# Changing an antibody Fv against a Planomicrobium DUF1871 protein

A leucine in a loop between helices marked this site on the target, a DUF1871 domain-containing protein from Planomicrobium. The binder was an antibody Fv. All structures and binding effects here were computed rather than measured, and may be mistaken.

Target sequence: MVNEEMNKQAGIIMEEWDPLALGGGMYSNPIIDVIEQLQLLDDPSGLAKQIQSIYQISFGIWIPLEKCVAVSYKLLALKFEAKNII

Starting design: VH: QVQLVQSGGEVKKPGASVKVSCKASGYTSTDSVTSWVRQAPGQGLEWMGWIVPKIGLTKYAQKVQGRVSMTIDTHTSTANMELRSLRSDDTAVYYCAKLFRLPTSSGSRYYKEVWGQGTTVTVSS VL: DVVMTQSPLSLPVTLGQPASISCRSSQSLPEYITRFSLSWFQQRPGQSPRRLIYKISNRDSGVPDRFSGSGSGTDFTLKISRVEAEDVGVYYCMQTYDGTLTFGGGTKVEIK

Here is the predicted structure of the unmutated complex.
């Protein structure tokens, strides 16, 4: 399915993002939540605010919104490619 | 290369506390996670927790939650694990380890997995 | 809590023959989380543990290619294609989920 491949690639992006320099396997629940939001949102600014909120809830740490925007664009580029929208 | 050298073995009575130290040498990264794993005699490996020194984030295994404290002194590159209210089933070899690869900003540097030599803690009356 | 169940508990193997060790997780995770979650460790007699495999199937640095890992969902396997004398020891799977590390009970490999 298209969504399965998108989720796989999004998972790779989010594991490699590693905004707190913790290493692999440390972000399981935040990543699940981000991928759920990616299903619902097409707006980079909206997705970025959700990512920031998700990580604040999980770690008590404000990731700079600019970093959240940058990764949101990567996720949304993946989402549009997976939909094969031409 | 990177080595983790642990403090010597200890014999303790039930109800006491023990502090095991773990000194890293051969590298200078202060943001790597230090994990603690123990192994009771004839038993398997049991994770106890980890600490991230840069941000002070810790996570402890539920079985030892409330009895364990993990700290790190970044000036001496020494991690410490304290286990309080010792019981006889805390008798084990205690290992510190670096188990998580750290990506670098350049993508060229990585951290190889490494274990300390182990510290035997015996809890007996 | 997550339980990692290994089988067999004891595995006597003839030198040069293959060995296969199974690990089952009590927790079902999304595939995109599972793929990062599983590692295999070796502990030789009297030594500290050593990681062999991470991310289900990636060999760690310096690990011989006779070791391979596979699996998906809740079922994972470590294979040794040709057992050598230095492979004697106890093997553990470990699943990482949200920073919690859970080891399997271990499989003792010995030469018969």
């Amino acid at each position: 399915m298209v969504n399965e491949e998108m989720n796989k690639q999004a998972g790779i992006i989010m594991e490699e993002w590693d905004p707190l320099a913790l290493g692999g396997g440390m972000y399981s629940n935040p990543i699940i939540d981000v991928i759920e939001q990616l299903q619902l949102l097409d707006d980079p600014s909206g997705l970025a605010k959700q990512i920031q909120s998700i990580y604040q809830i999980s770690f008590g740490i404000w990731i700079p919104l600019e970093k959240c925007v940058a990764v949101s664009y990567k996720l949304l580029a993946l989402k549009f490619e997976a939909k094969n929208i031409i | 290369q990177v080595q983790l050298v642990q403090s010597g073995g200890e014999v303790k009575k039930p109800g006491a506390s023990v502090k095991v130290s773990c000194k890293a040498s051969g590298y200078t990264s202060t943001d790597s996670v230090t994990s603690w794993v123990r192994q009771a005699p004839g038993q398997g490996l049991e994770w106890m927790g980890w600490i991230v020194p840069k941000i002070g984030l810790t996570k402890y295994a539920q079985k030892v939650q409330g009895r364990v404290s993990m700290t790190i002194d970044t000036h001496t590159s020494t991690a410490n694990m304290e286990l309080r209210s010792l019981r006889s089933d805390d008798t084990a070899v205690y290992y510190c380890a670096k188990l998580f690869r750290l990506p670098t900003s350049s993508g060229s540097r990585y951290y190889k997995e490494v274990w300390g030599q182990g510290t035997t803690v015996t809890v007996s009356s | 809590d997550v339980v990692m169940t290994q089988s067999p508990l004891s595995l006597p193997v003839t030198l040069g023959q293959p060995a296969s060790i199974s690990c089952r997780s009590s927790q079902s995770l999304p595939e995109y989380i599972t793929r990062f979650s599983l590692s295999w460790f070796q502990q030789r007699p009297g030594q500290s543990p050593r990681r062999l495999i991470y991310k289900i199937s990636n060999r760690d640095s310096g690990v011989p290619d006779r070791f391979s890992g596979s699996g998906s969902g809740t079922d994972f396997t470590l294979k040794i294609s040709r057992v050598e004398a230095e492979d004697v020891g106890v093997y553990y799977c470990m699943q990482t989920y949200d920073g919690t590390l859970t080891f399997g009970g271990g499989t003792k490999v010995e030469i018969k």

Binder residues carry the label VH or VL, and unlabelled residues belong to the target. Numbering is sequential along each chain.

That leucine, L22, initially lay against VH V52, while VH W50 met M26 and VH L57 met F59. CDR-L1 covered the helical surface around I12, I31 and I32, and CDR-L3 reached G25, S28 and N29. Each step was made on the current lead, the best design up to that point, and compared with it.

1. VH L57F, VH R101S and VH L102N together left computed binding about level. In CDR-H2, phenylalanine rested on F59 as leucine had. Neither CDR-H3 position had held the target before, and now only the asparagine grazed A21, while VL R35 lost I12. The changes were set aside.

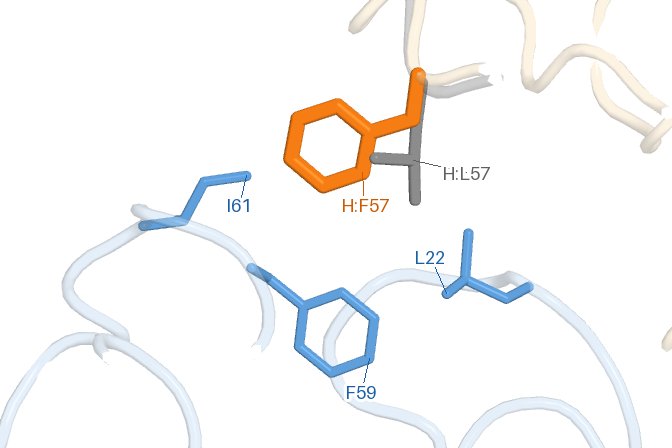
VH L57F is shown near L22, F59 and I61, with the old side chain gray, the new one orange and target residues blue. The close-ups each come from a single predicted structure, whose polar contacts are dashed; the text goes by what most predictions agree on, which may be fewer bonds.

2. VL F36Y scored about the same as the current lead and was not kept. The CDR-L1 ring stayed on I12 and E15, and the residue added contact with G24 and hydrogen bonds to E16 and the G25 backbone. VL K55 also gained a salt bridge to E16. These polar contacts may only have repaid the cost of displacing water.

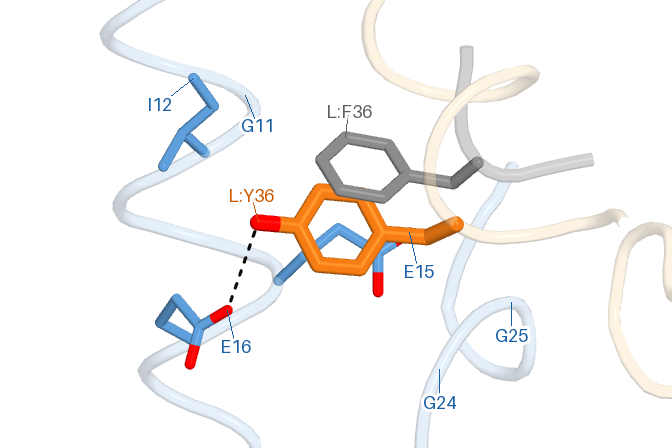
VL F36Y is shown with I12, E15, E16, G24 and G25.

3. VH P103K with VL R35M was expected to make little difference, and the lead stood. Methionine kept the arginine's contact with I12 and added K8, while VH position 103 had no lasting contact either way.

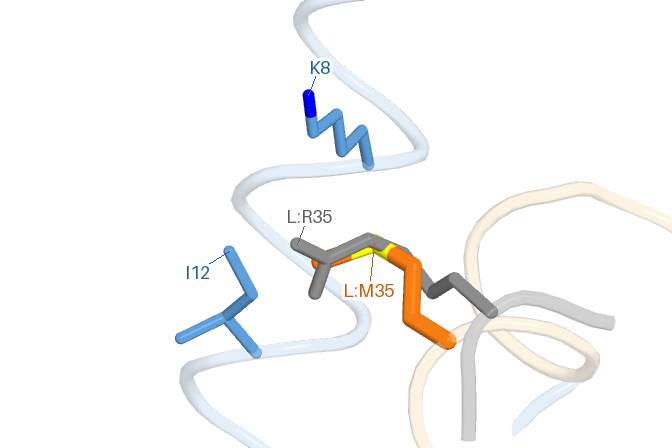
VL R35M is shown beside K8 and I12.

4. With VH L102Y, computed binding hardly moved. Neither side chain settled against the target at this CDR-H3 position, so the ring presumably had nothing to grip. Leucine stayed.

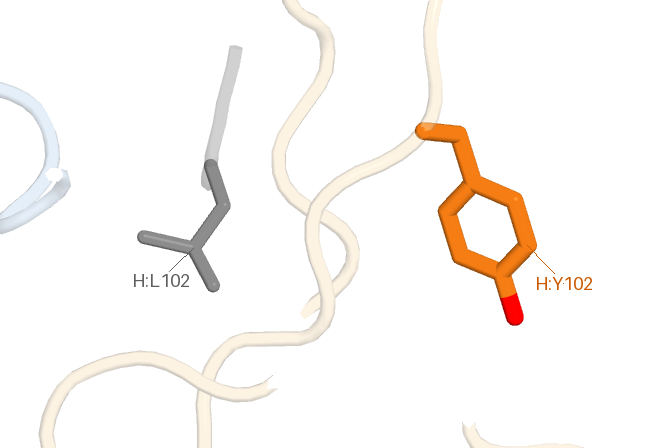
VH L102Y is shown with the old binder laid onto the new pose and no target residue close enough to draw.

5. VL R35D and VL F36R were expected to hurt, and were dropped. Both original residues had touched I12, and the phenylalanine also met E15. The variant could not be placed reliably, so the loss of nonpolar cover over I12 was only a possible cause.

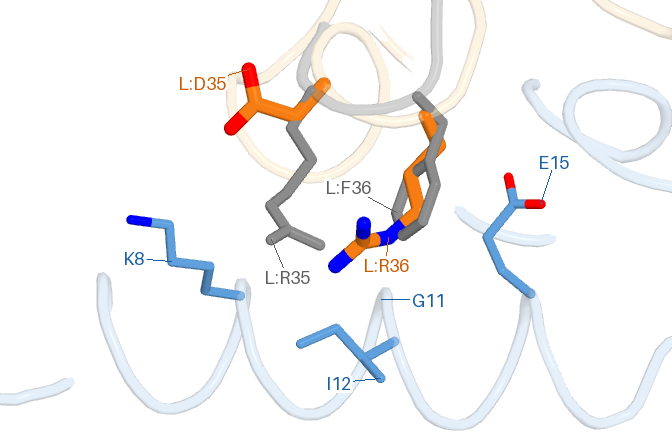
VL F36R and VL R35D are shown with K8, G11, I12 and E15.

6. VH D31N, VH V33E and VH L102M scored far below the current lead. In CDR-H1, VH D31 had brushed A21, and VH V33 had brushed L22 and M26. A charge beside those two nonpolar residues may have been costly, but with three changes and an uncertain pose, none could be singled out.

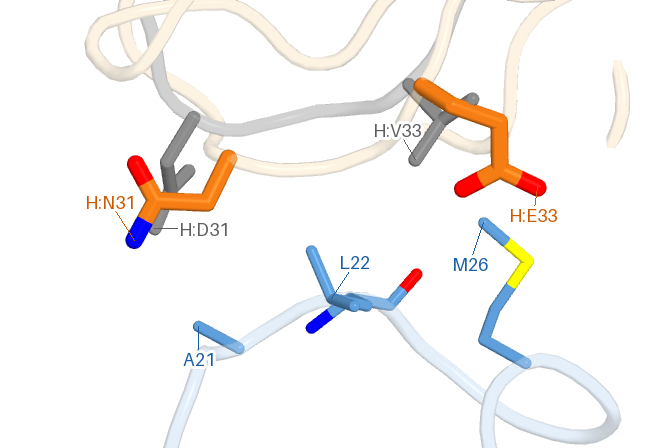
VH V33E and VH D31N are shown near A21, L22 and M26, with the variant laid onto the earlier pose.

7. With VH D31Y, VH R101W and VL Y97F, computed binding went up, and all three entered the current lead. The VL ring stayed on S28 but lost its hydrogen bond to N29. A faint contact with A21 disappeared at VH position 31 and appeared at VH W101. Elsewhere, VH S32 gained a hydrogen bond to the A21 backbone, VH R109 met A21, and VH Y111 met L22. The benefit may therefore have been indirect, through a closer fit on this loop.

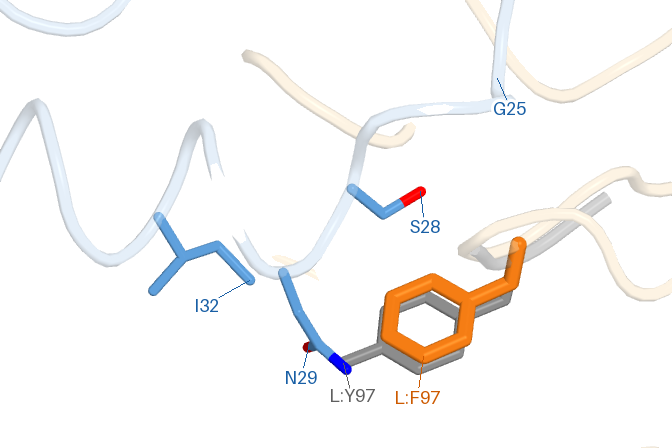
VL Y97F is shown with G25, S28, N29 and I32.

8. VH Y111F, VL F36P and VL F97A were expected to give a much weaker binder. They removed the hydroxyl available to D18, the ring on I12 and E15, and the ring on S28. Proline could also have distorted CDR-L1, but no dependable pose emerged to separate these effects.

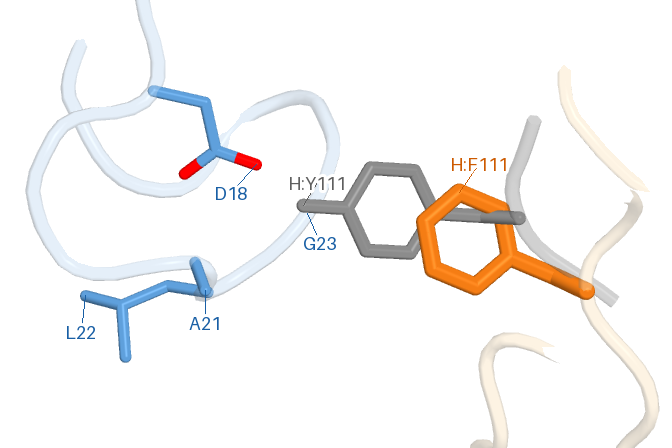
VH Y111F is shown with D18, A21, L22 and G23.

9. VH Y111R alone sent computed binding sharply down. This CDR-H3 tyrosine had hydrogen-bonded to D18 and lain across A21, L22 and G23, whereas arginine only skimmed G23 and G24. VH S32 and VH R109 also lost their holds on the loop, suggesting that the flat ring had supported neighbouring contacts.

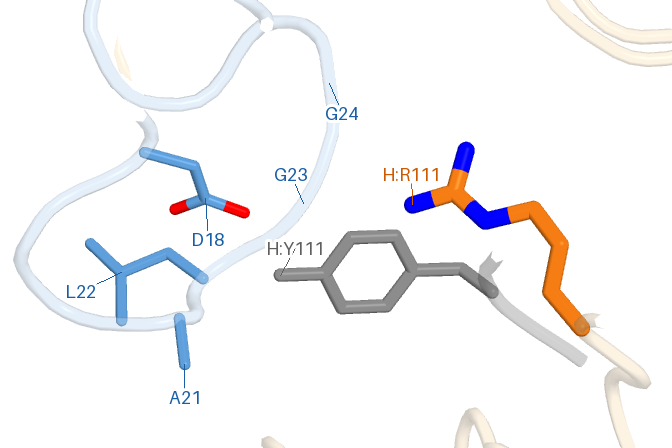
VH Y111R is shown with D18, A21, L22, G23 and G24.

10. VH Y111G scored below the current lead. Glycine kept none of the tyrosine's contacts, the pose shifted, and VH S32 lost its bond to A21. VH F100 gained contact with M26, which might explain why glycine cost less than arginine.

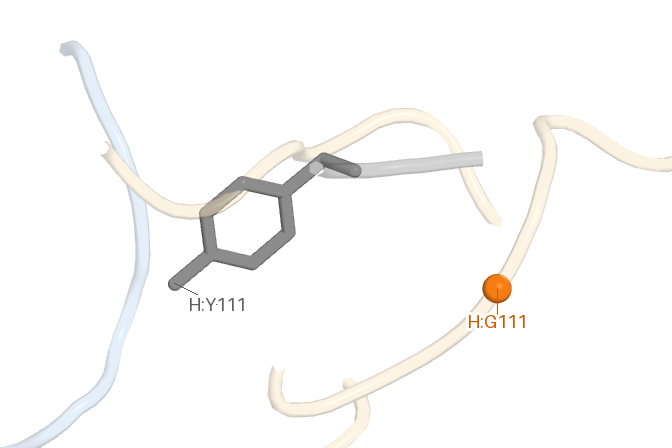
VH Y111G is shown with the old binder laid onto the new pose and no target residue in drawing range.

11. VH L99N with VH R109L was expected to hurt badly. The original leucine had grazed L22 and G23, while the arginine had bonded to the D18 backbone and leaned on A21. Neither replacement held the target, and VH Y111 lost D18 and A21. A leucine side chain cannot donate a hydrogen bond, which plausibly contributed.

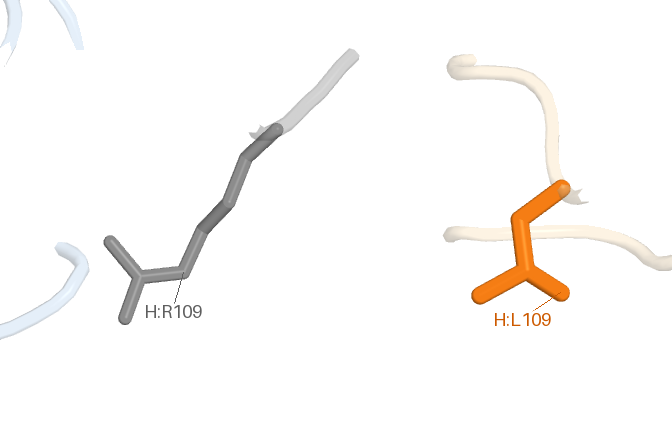
VH R109L is shown with the old binder laid onto the new pose and no target residue near enough to include.

12. VL T34V, VL F97Y and VL D98N scored about level with the current lead and were not carried forward. Tyrosine restored its bond to N29, while asparagine made fewer bonds than aspartate had around G25, S28 and N29. VL position 34 stayed out of steady contact. The effects may have been small or may have cancelled.

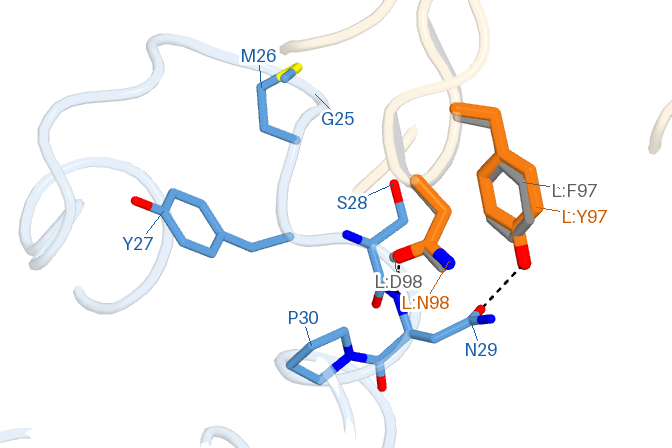
VL D98N and VL F97Y are shown along the target stretch from G25 to P30.

13. After VH R109S and VL I33T, computed binding went far down. Serine lost the arginine's hold on D18 and A21. Isoleucine had nestled against S28, I31 and I32, but the smaller, more polar threonine only brushed E15, S28 and I31. Both chains lost contacts, so either change could have been responsible.

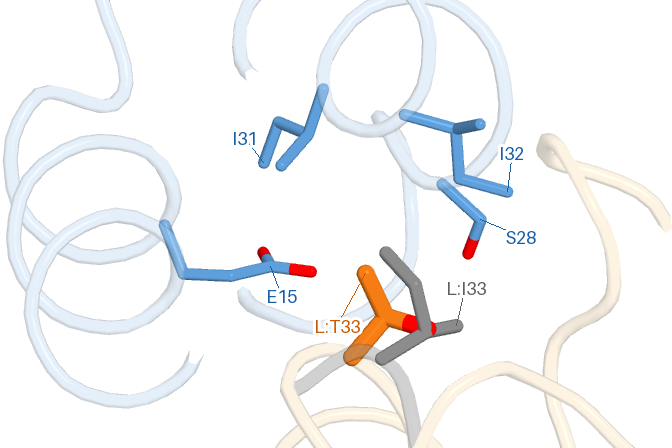
VL I33T is shown with E15, S28, I31 and I32.

14. The variant with VL I33S and VL D98P was expected to be a far weaker binder. Its pose was unreliable, leaving only inference. Serine offered little to I31 and I32, while proline, lacking a backbone NH, could have disrupted the aspartate's hydrogen bonds with G25, S28 and N29.

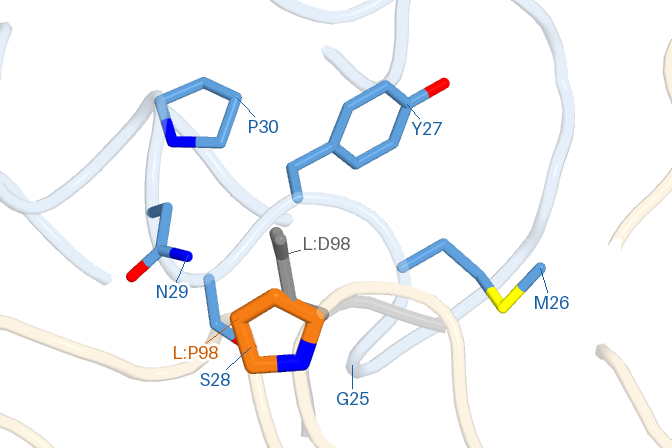
VL D98P is shown beside G25 through P30, with the variant laid onto the earlier pose.

15. VL I33L was expected to help, and it joined the current lead. Leucine touched the same S28, I31 and I32, while VL Y32 picked up K8 and VL F36 picked up E16. Moving the branch farther from the backbone may have let CDR-L1 settle better without losing nonpolar bulk.

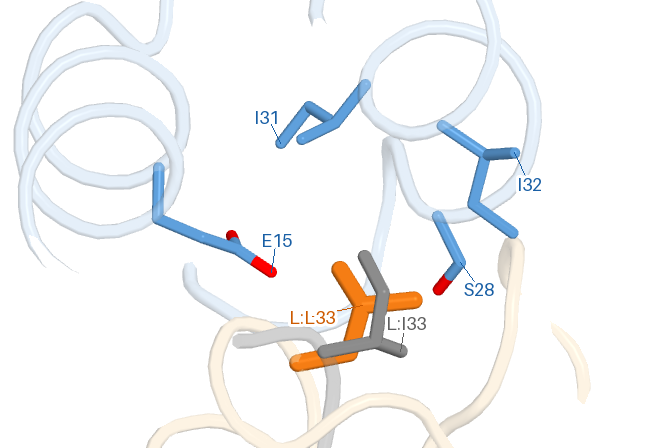
VL I33L is shown with E15, S28, I31 and I32.

16. VL L38Y with VL D98N scored above the current lead, and both were kept. Asparagine preserved the backbone-mediated bonds with G25, S28 and N29, giving up the bond to the N29 side chain. VL position 38 had no stable target contact before or after. The contacts did not explain the gain, and neither change was tested alone.

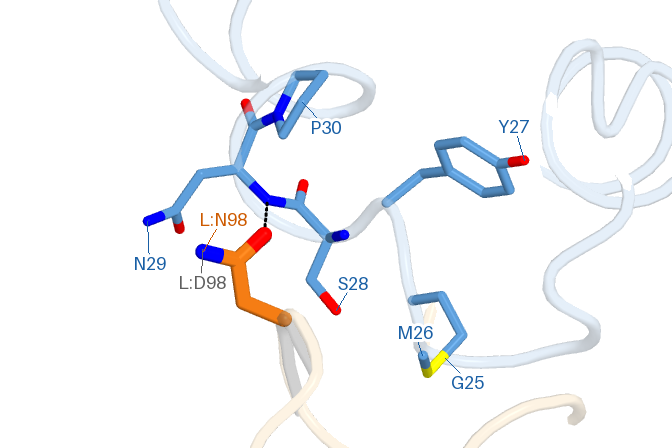
VL D98N is shown beside G25 through P30.

17. VL L33E drove computed binding steeply down, so leucine remained. Glutamate bonded to S28 but abandoned I31 and I32 and brought its negative charge close to E15. VH S32 and VH R109 also lost loop contacts. Repulsion and lost packing probably outweighed the new bond.

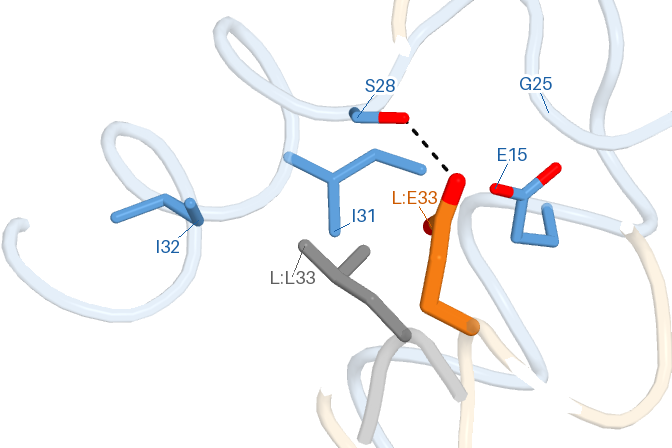
VL L33E is shown with E15, G25, S28, I31 and I32.

The best design came from step 16 and scored far above the start, with a confidently predicted interface. It carried VH D31Y, VH R101W, VL I33L, VL L38Y, VL Y97F and VL D98N.

Final design: VH: QVQLVQSGGEVKKPGASVKVSCKASGYTSTYSVTSWVRQAPGQGLEWMGWIVPKIGLTKYAQKVQGRVSMTIDTHTSTANMELRSLRSDDTAVYYCAKLFWLPTSSGSRYYKEVWGQGTTVTVSS VL: DVVMTQSPLSLPVTLGQPASISCRSSQSLPEYLTRFSYSWFQQRPGQSPRRLIYKISNRDSGVPDRFSGSGSGTDFTLKISRVEAEDVGVYYCMQTFNGTLTFGGGTKVEIK

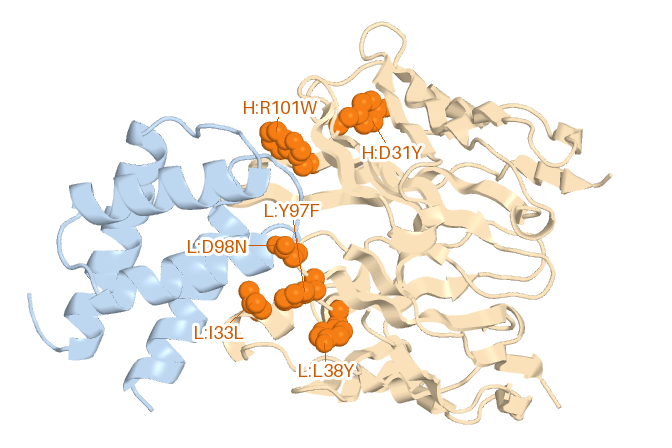
The final complex is shown with the target pale blue, the binder pale orange and side chains that differ from the start as orange spheres.

The predictions favored a binder that held both the loop around L22 and the neighbouring helices. On the loop, that meant tyrosine at VH 111, combining a flat ring with a bond to D18, and probably arginine at VH 109, which finally formed a salt bridge with D18. VH S32, VH V33, VH W50 and VH V52 completed that grip. On the helices, they favored leucine at VL 33 against I31 and I32, flanked by aromatic rings at VL 32 and VL 36. In CDR-L3, they favored a ring at VL 97 and asparagine or aspartate at VL 98, with its backbone bonds intact.

They disfavored arginine or glycine at VH 111 and an acid at VL 33. Less certainly, since these came in combinations, they disfavored small polar residues at VL 33, a charge at VH 33, loss of the VL 36 ring and proline at VL 98. Extra hydrogen bonds alone did not ensure better computed binding.